Designing a minibinder for ribosomal protein eS1

The binding site on small ribosomal subunit protein eS1 posed a mixed chemical problem. Hydrophobic side chains lay among lysines, acidic residues and polar loops, so a binder had to cover greasy surface without stranding the charges and hydrogen-bonding groups beside it. All structures and binding effects described here came from a computer model, and none was measured.

The target sequence: MAKRPIKVKEKWKGKEWYQILAPKTFNNMVIGETPSLDPKIIAGRVVETSLMELTGDTQKYYMKLYFKISDLDGSKAMTKYFGHTCTRDYIARIVQIRTTRVDTNNILLMKDAKMRLKSIIICNRNVSNLVKKAVRKAAVDMIKEKISPMTTDEFIKAMIAGKLQIEIRKALNKVYPIRFFEIRKTEVIKN

The starting minibinder, 65 residues long: SSPVDRLFNGIINRGQAYKAAKKGDFEGVRKVLKWFREFAEEYKDDEFYRKKAEYFVRLAEALLQ

Predicted complex (target, then binder):
């Protein structure tokens, strides 16, 4: 059974549990609990939650979000966006027969962070290697052009709203018919 | 606030409306419903954002019966 950091639970022999909060972008929602706020123990730890749990939308089960503890306010642990992944079963479902999968990997220097972004593109048909290279290059260039000027907050909002994926897919259709475009993984790179 | 910001916050506020309704805080649900209606009106000429906002309006209305 996986542990879920949804509710305040179990007290340990008079010890208190401290809340871990999502960023202000997510209205500081509680995403986990910890028995200690000792910086030596807790700093830099990463907390996983699902977009379904943050939004109440069952259609968002496939996106897992990661938040890194960055600050303590005396009674609570604050976090910053660390990254996200799409679940393996979701990705497996979108990769269909008689289609071509193209993967991209960008390292983006954004306004306020350096971020690795991986995407998956599903072409409508099996395509030649020449078309694959054209699609991959167009996607890499569009991702860099569209996302690099953003802050991480702006990116997170645009990605979760779904507008970014729609816009990139539409632009890629000018190169070759695209069945699906997804940002399958992001990771904030500490530097 | 940009329309992407409104849509993102709408996605988050949907979750808050469900939580408020579970606690019997229907004033909280009505505040969120008002917010969704304002979003829909503000972007009534943008089909993409208007349809998203109208979906949120229907969700919040259902919570109030």

The binder's first helix lay against target Phe26, Thr55 and the stretch from Lys157 to Ala161, while its third helix reached target Lys163 and Ile166. Each mutant carried replacements in the binder and was compared with its parent, the best design up to that point.

Mutant 1 had lysine in place of Leu7, arginine in place of Ile12 and tyrosine in place of Phe48. The old residues touched target Ala161, Phe26, and Lys163 with Ile166, respectively. It was predicted to bind worse and was dropped. No reliable pose emerged, perhaps because two hydrophobic contacts had become charged.

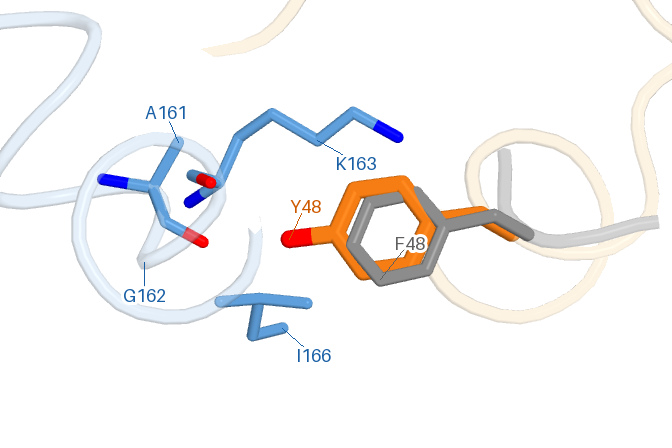
Tyrosine (orange) in place of Phe48 (gray), overlaid on the parent's pose, with target Ala161, Gly162, Lys163 and Ile166 in blue. These views use one predicted model apiece and draw its polar contacts as dashes; the discussion ignores those that don't recur across predictions.

Mutant 2 carried valine in place of Phe8, glutamate in place of Lys19 and glutamine in place of Tyr49. Phe8 nestled among target Thr25, Phe26, Lys157 and Ile160, Lys19 grazed target Met29, and Tyr49 rested on target Lys163. Predicted binding was worse, so the parent stayed. The model could not place this binder with confidence. Valine may have been too small to replace the ring, though the other replacements could also have mattered.

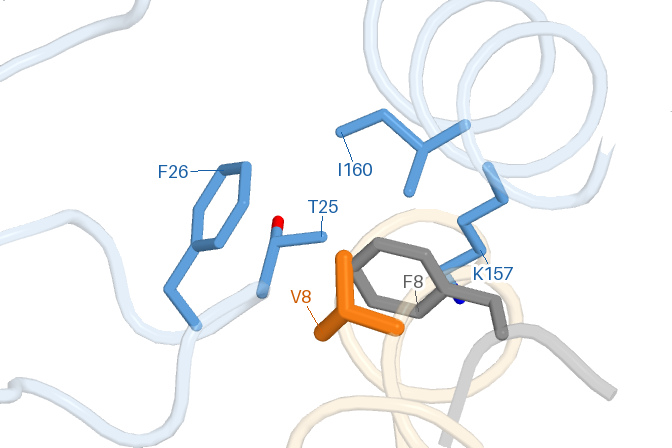
Valine in place of Phe8, overlaid on the parent's pose beside target Thr25, Phe26, Lys157 and Ile160.

Mutant 3 put serine in place of Asp5, leucine in place of Phe8 and histidine in place of Asn13. Asp5 formed a salt bridge with target Lys157, which Phe8 also touched, and Asn13 brushed target Asn27. This combination was predicted to bind worse and was set aside. Its pose was uncertain. Leucine is hydrophobic but lacks a broad, flat face, one possible cause alongside the missing salt bridge.

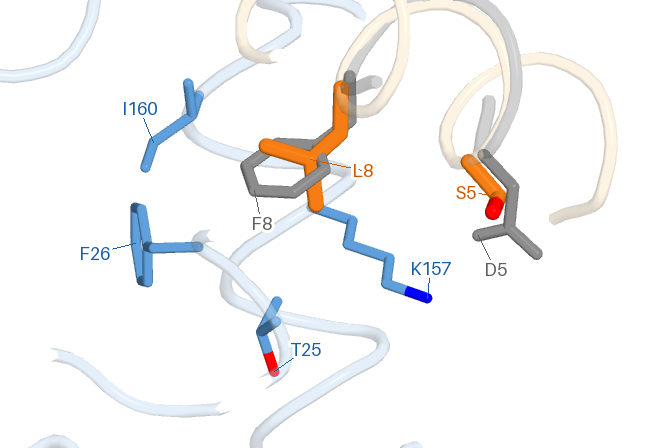
Leucine in place of Phe8 and serine in place of Asp5, overlaid on the parent's pose near target Phe26, Lys157 and Ile160.

Mutant 4 had lysine in place of Ile11, which lay against target Thr55 and Ile160. It was expected to bind worse and was not kept. No dependable pose was found, plausibly because a charge is costly to bury against those side chains.

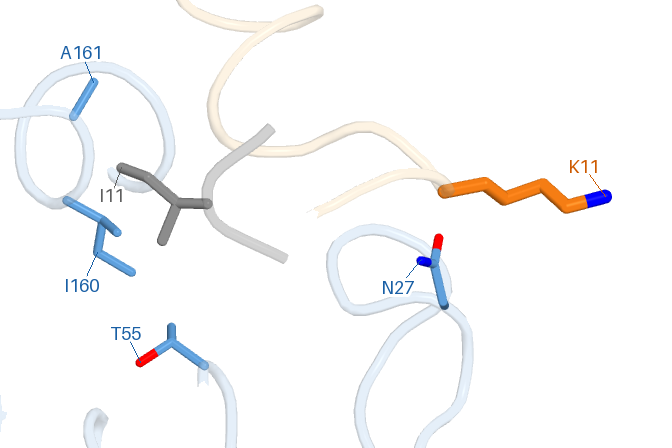
Lysine in place of Ile11, overlaid on the parent's pose near target Asn27, Thr55, Ile160 and Ala161.

Mutant 5 had arginine in place of Tyr18, a first-helix residue that only skimmed target Gly56. It was predicted to bind far better and became the parent. Arg18 settled against Gly56, while binder Ile12 gained contact with target Asn27, and binder Asn13 and Gln16 hydrogen-bonded to that same residue. The Asp5 salt bridge disappeared, as did the packing of binder Ile11 and Arg14 against target Ile160 and Asp57. The gain may have reflected a reseated helix more than arginine's own contact.

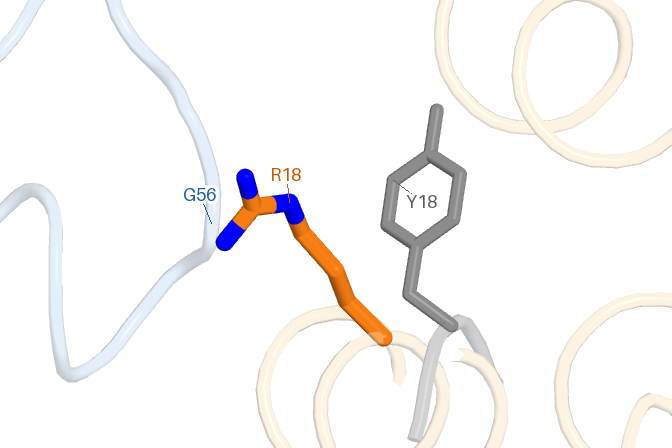
Arginine in place of Tyr18, beside target Gly56.

Mutant 6 carried tyrosine in place of Gln16, which hydrogen-bonded to target Asn27 and touched target Met29. Modelled binding was far worse, and the parent stood. Tyrosine merely grazed Met29, and binder Ile12, Arg14 and Lys19 lost contacts with target Asn27, Thr55 and Met29, respectively. The bulky ring probably could not reproduce the amide's hydrogen bonding.

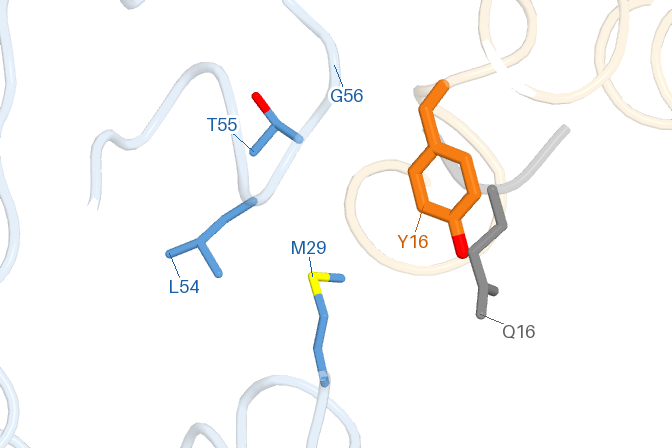
Tyrosine in place of Gln16, with the parent overlaid on the new pose, near target Met29, Leu54, Thr55 and Gly56.

Mutant 7 put valine in place of Asp5, by now only in glancing contact with target Lys157. It was predicted to bind far worse and was discarded. There was no trustworthy pose, and so faint a contact did not explain so large an effect. Aspartate may have helped stabilize the start of the helix.

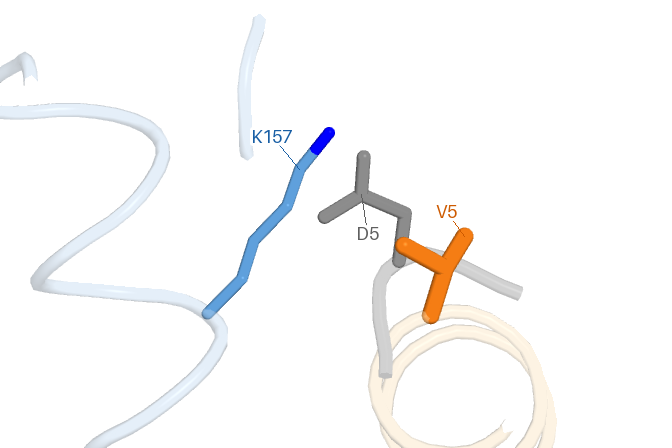
Valine in place of Asp5, beside target Lys157.

Mutant 8 had arginine in place of Phe48, whose ring on the third helix covered target Gly162, Lys163 and Ile166. The prediction was for far worse binding, so phenylalanine stayed. The binder could not be placed reliably. A positive charge likely suited neither the hydrophobic isoleucine nor the neighboring lysine.

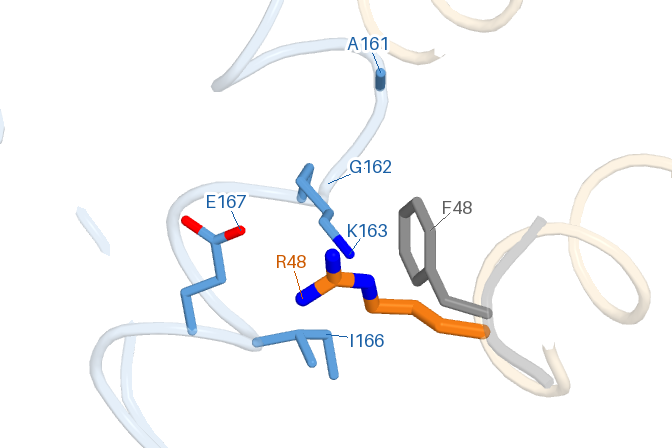
Arginine in place of Phe48, overlaid on the parent's pose near target Gly162, Lys163, Ile166 and Glu167.

Mutant 9 carried valine in place of Tyr55, a third-helix residue that lay against target Asp57 and Gln59 and hydrogen-bonded to both. It was computed to bind far worse and was dropped. Valine made no lasting contact, presumably because it lacked both the reach and the hydroxyl group.

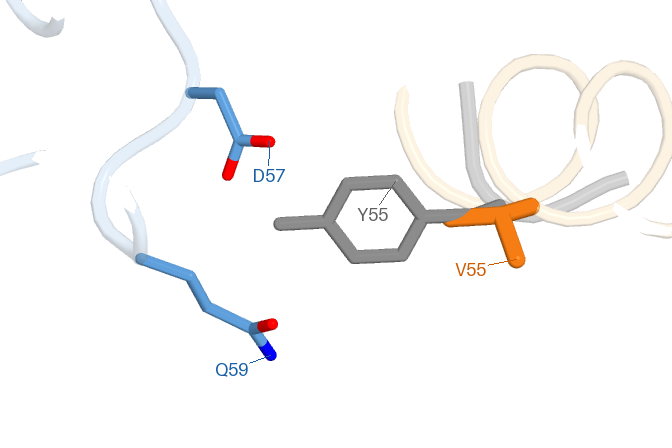
Valine in place of Tyr55, beside target Asp57 and Gln59.

Mutant 10 put glutamate in place of Tyr55, the same partner of target Asp57 and Gln59. Predicted binding was far worse, and tyrosine was retained. Glutamate brought a negative charge close to Asp57, suggesting repulsion on top of the missing ring. Binder Ile12, Asn13 and Gln16 also lost interactions with target Asn27.

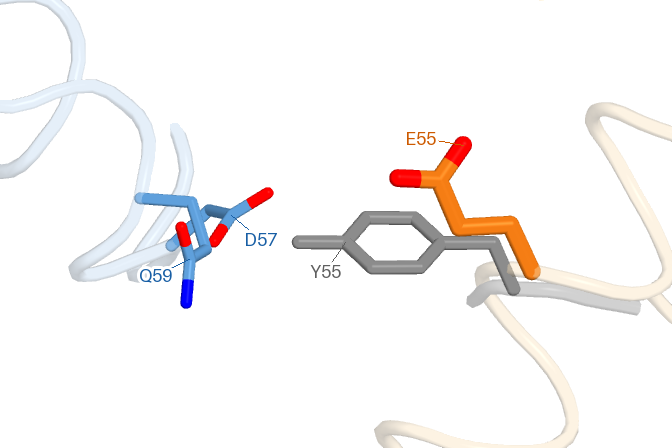
Glutamate in place of Tyr55, beside target Asp57 and Gln59.

Mutant 11 combined tyrosine in place of Leu7, tyrosine in place of Gln16 and aspartate in place of Phe48. Leu7 touched target Ala161, Gln16 engaged target Asn27 and Met29, and Phe48 covered the patch around target Ile166. The mutant was predicted to bind far worse and went no further. Its pose was unresolved. Tyr16 had already been unfavorable alone, and a charge at position 48 may have added to the cost.

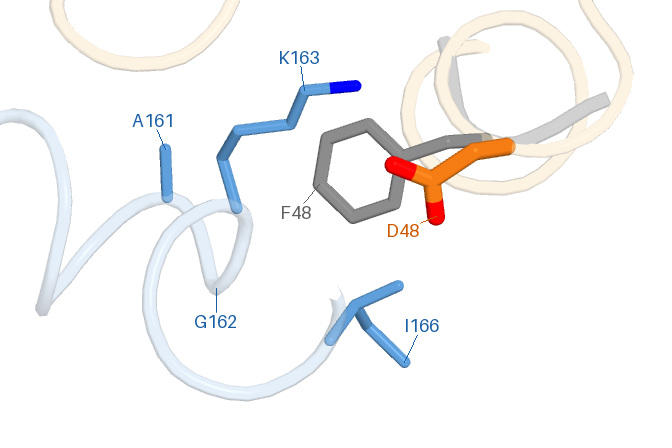
Aspartate in place of Phe48, overlaid on the parent's pose near target Ala161, Gly162, Lys163 and Ile166.

Mutant 12 had methionine in place of Arg6, tyrosine in place of Arg18 and leucine in place of Tyr49. Arg6 had no consistent partner, while Arg18 touched target Gly56 and Tyr49 touched target Lys163. Far worse binding was predicted, leaving the parent unchanged. Tyr18 still met Gly56, but neither Met6 nor Leu49 held a contact. Binder Val4 and Asp5 engaged target Lys157 and binder Ile11 regained target Ile160, while binder Leu7, Arg14 and Lys19 lost interactions. Removing the Tyr49 ring may have contributed, but it was not tested alone.

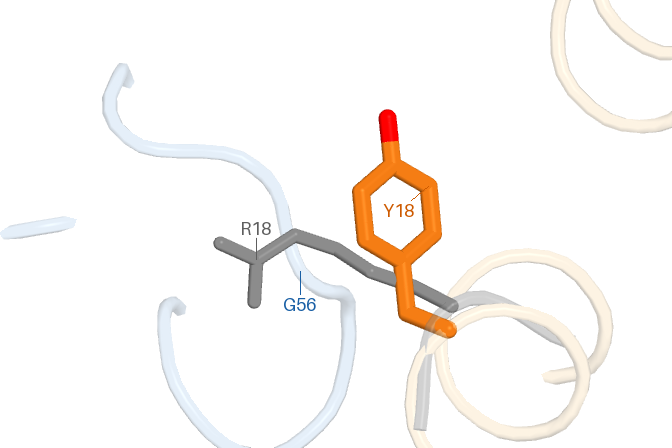
Tyrosine in place of Arg18, beside target Gly56.

Mutant 13 carried aspartate in place of Phe8, alanine in place of Asn13 and threonine in place of Gly15. Phe8 occupied the patch at target Phe26 and Ile160, Asn13 hydrogen-bonded to target Asn27, and Gly15 lightly touched target Leu54 through Gly56. It was expected to bind far worse and was set aside. No convincing pose emerged. A buried charge, a missing hydrogen bond and crowding at position 15 were all plausible causes.

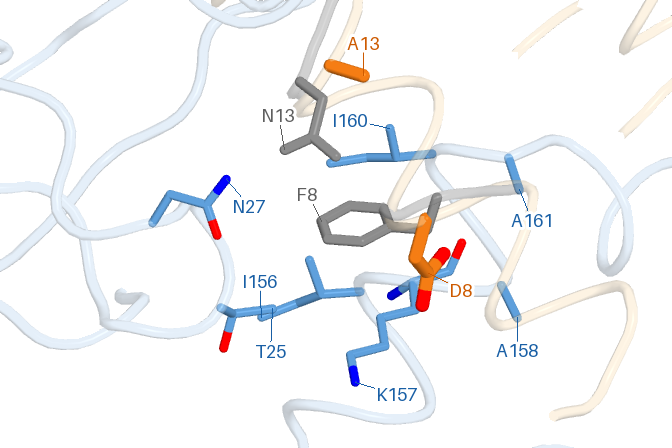
Aspartate in place of Phe8 and alanine in place of Asn13, overlaid on the parent's pose near target Thr25, Asn27, Lys157 and Ile160.

Mutant 14 put phenylalanine in place of Asn13, leucine in place of Arg14 and tyrosine in place of Phe48. Asn13 hydrogen-bonded to target Asn27, Arg14 to the backbone of target Thr55 and Gly56, and Phe48 covered target Gly162, Lys163 and Ile166. It was predicted to bind about as well as the parent, which was kept. Phe13 had no stable contact and Leu14 only brushed Thr55. Tyr48, however, preserved the ring's packing and hydrogen-bonded to the backbone of target Ala161 and Lys163, while binder Lys52 also bonded to the Ala161 backbone. Gains and losses may have cancelled.

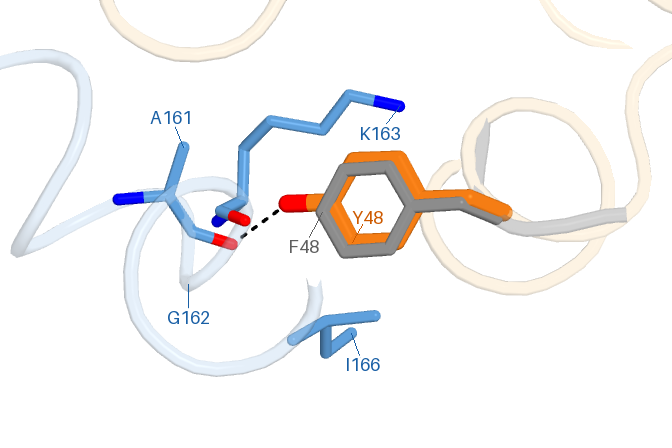
Tyrosine in place of Phe48, beside target Ala161, Gly162, Lys163 and Ile166.

Mutant 15 had phenylalanine in place of Gln16, the partner of target Asn27 and Met29. Computed binding was far worse, so glutamine stayed. The ring found no steady partner, binder Asn13 lost its bond to Asn27, and binder Lys19 lost its salt bridge with target Glu53. Together with mutant 6, this suggested that the position suited a flexible amide better than an aromatic ring.

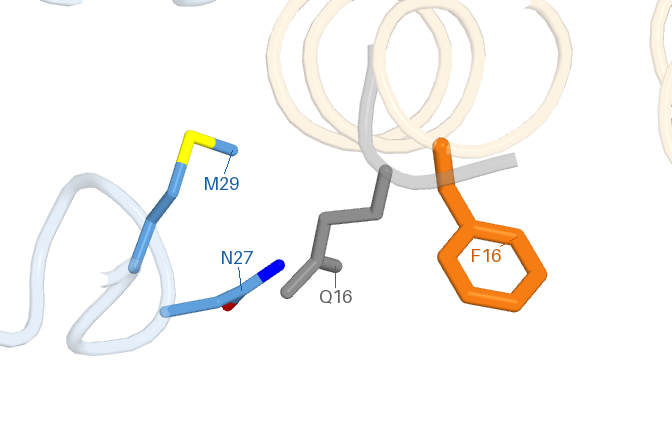
Phenylalanine in place of Gln16, beside target Asn27 and Met29.

Mutant 16 combined threonine in place of Ile12, leucine in place of Lys19 and isoleucine in place of Phe48. Ile12 rested on target Phe26 and Asn27, Lys19 met target Met29 and Glu53, and Phe48 lay over the target's Ile166 patch. It was predicted to bind far worse and was dropped. The pose was uncertain, and either reduced hydrophobic coverage or the missing salt bridge could have been responsible.

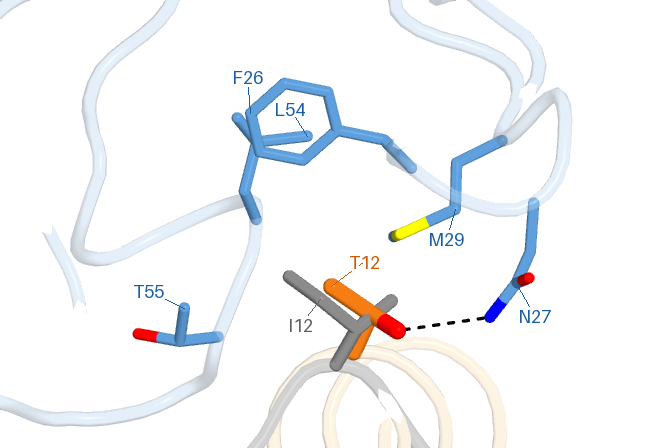
Threonine in place of Ile12, near target Phe26, Asn27, Met29, Leu54 and Thr55.

Mutant 17 carried isoleucine in place of Phe8, which contacted target Thr25, Phe26, Lys157 and Ile160. The model predicted far worse binding, and the parent remained. No reliable pose was obtained. This single replacement suggested that hydrophobicity was not enough, and that the ring's size and shape helped it span two segments of the target.

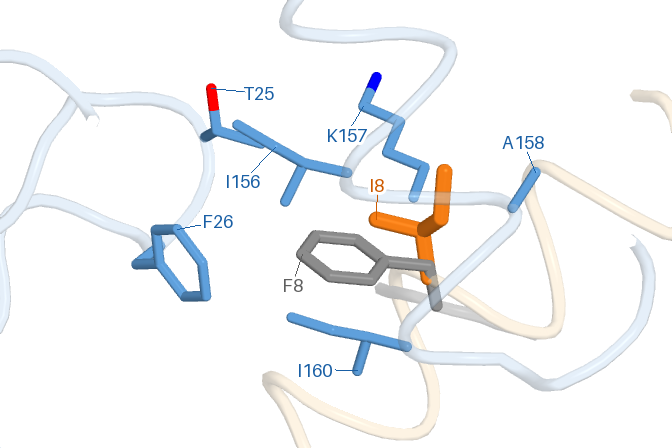
Isoleucine in place of Phe8, overlaid on the parent's pose near target Thr25, Phe26, Lys157 and Ile160.

Mutant 18 had methionine in place of Arg6, tyrosine in place of Arg18 and serine in place of Ala60. Arg18 touched target Gly56, whereas Arg6 and the third helix's Ala60 had no regular target contact. It was predicted to bind better, and all three replacements were kept. Tyr18 lay against Gly56, and Met6 and Ser60 made no steady contact, so the contacts did not explain the gain. Mutant 12 shared two of these replacements, which pointed to keeping Tyr49, adding Ser60, or both as the difference between them.

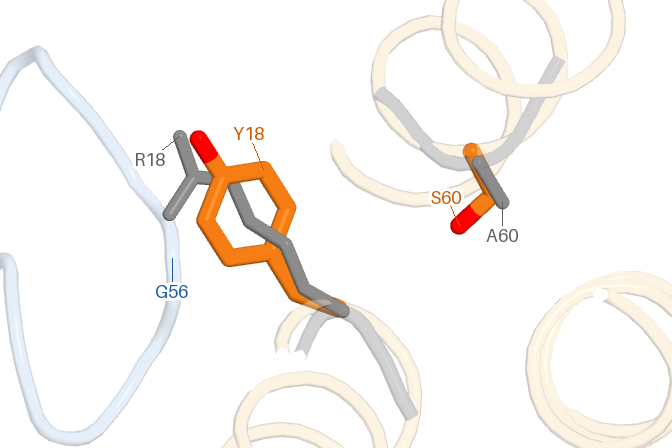
Tyrosine in place of Arg18 and serine in place of Ala60, shown with target Gly56.

Mutant 18 was the best design overall, with a confidently modelled interface and far better predicted binding than the start. Because position 18 had returned to tyrosine, it differed from the start only by Met6 and Ser60. These may have acted indirectly, through the binder's fold or seating, but their effects were never separated.

The final sequence: SSPVDMLFNGIINRGQAYKAAKKGDFEGVRKVLKWFREFAEEYKDDEFYRKKAEYFVRLSEALLQ

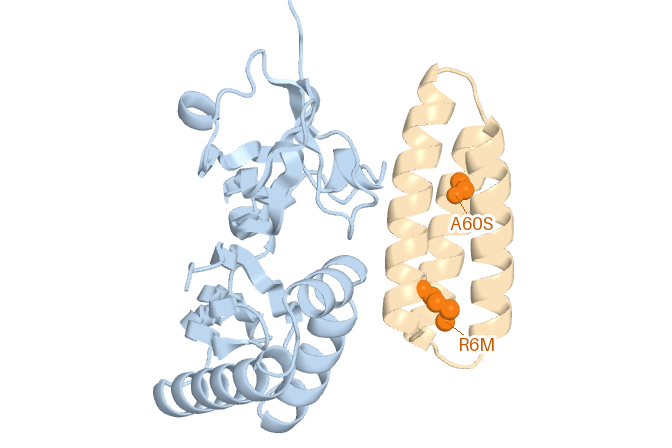
The final complex, with the target in pale blue, the binder in pale orange and the side chains that differ from the start as orange spheres.

The predictions favored a binder with hydrophobic anchors and polar partners for the target's loops. On the first helix, that meant the Phe8 ring against target Phe26 and Ile160, flanked by nonpolar Leu7, Ile11 and Ile12, and the Gln16 amide at target Asn27. Binder Asn13, Arg14 and Lys19 added polar links, although the first two were replaced without net predicted cost in a mutant that also carried Tyr48. On the third helix, the model preferred an aromatic ring at position 48 over target Lys163 and Ile166, and Tyr55 reaching target Asp57 and Gln59. Keeping binder Tyr49 was less firmly supported, and position 18 accommodated arginine or tyrosine depending on the rest of the sequence.

The predictions argued against charges at binder positions 11 and 48, aliphatic side chains at 8, aromatic rings at 16, and short or acidic residues at 55. They also favored aspartate over valine at position 5, a reminder that a residue with little direct contact was not necessarily free to change.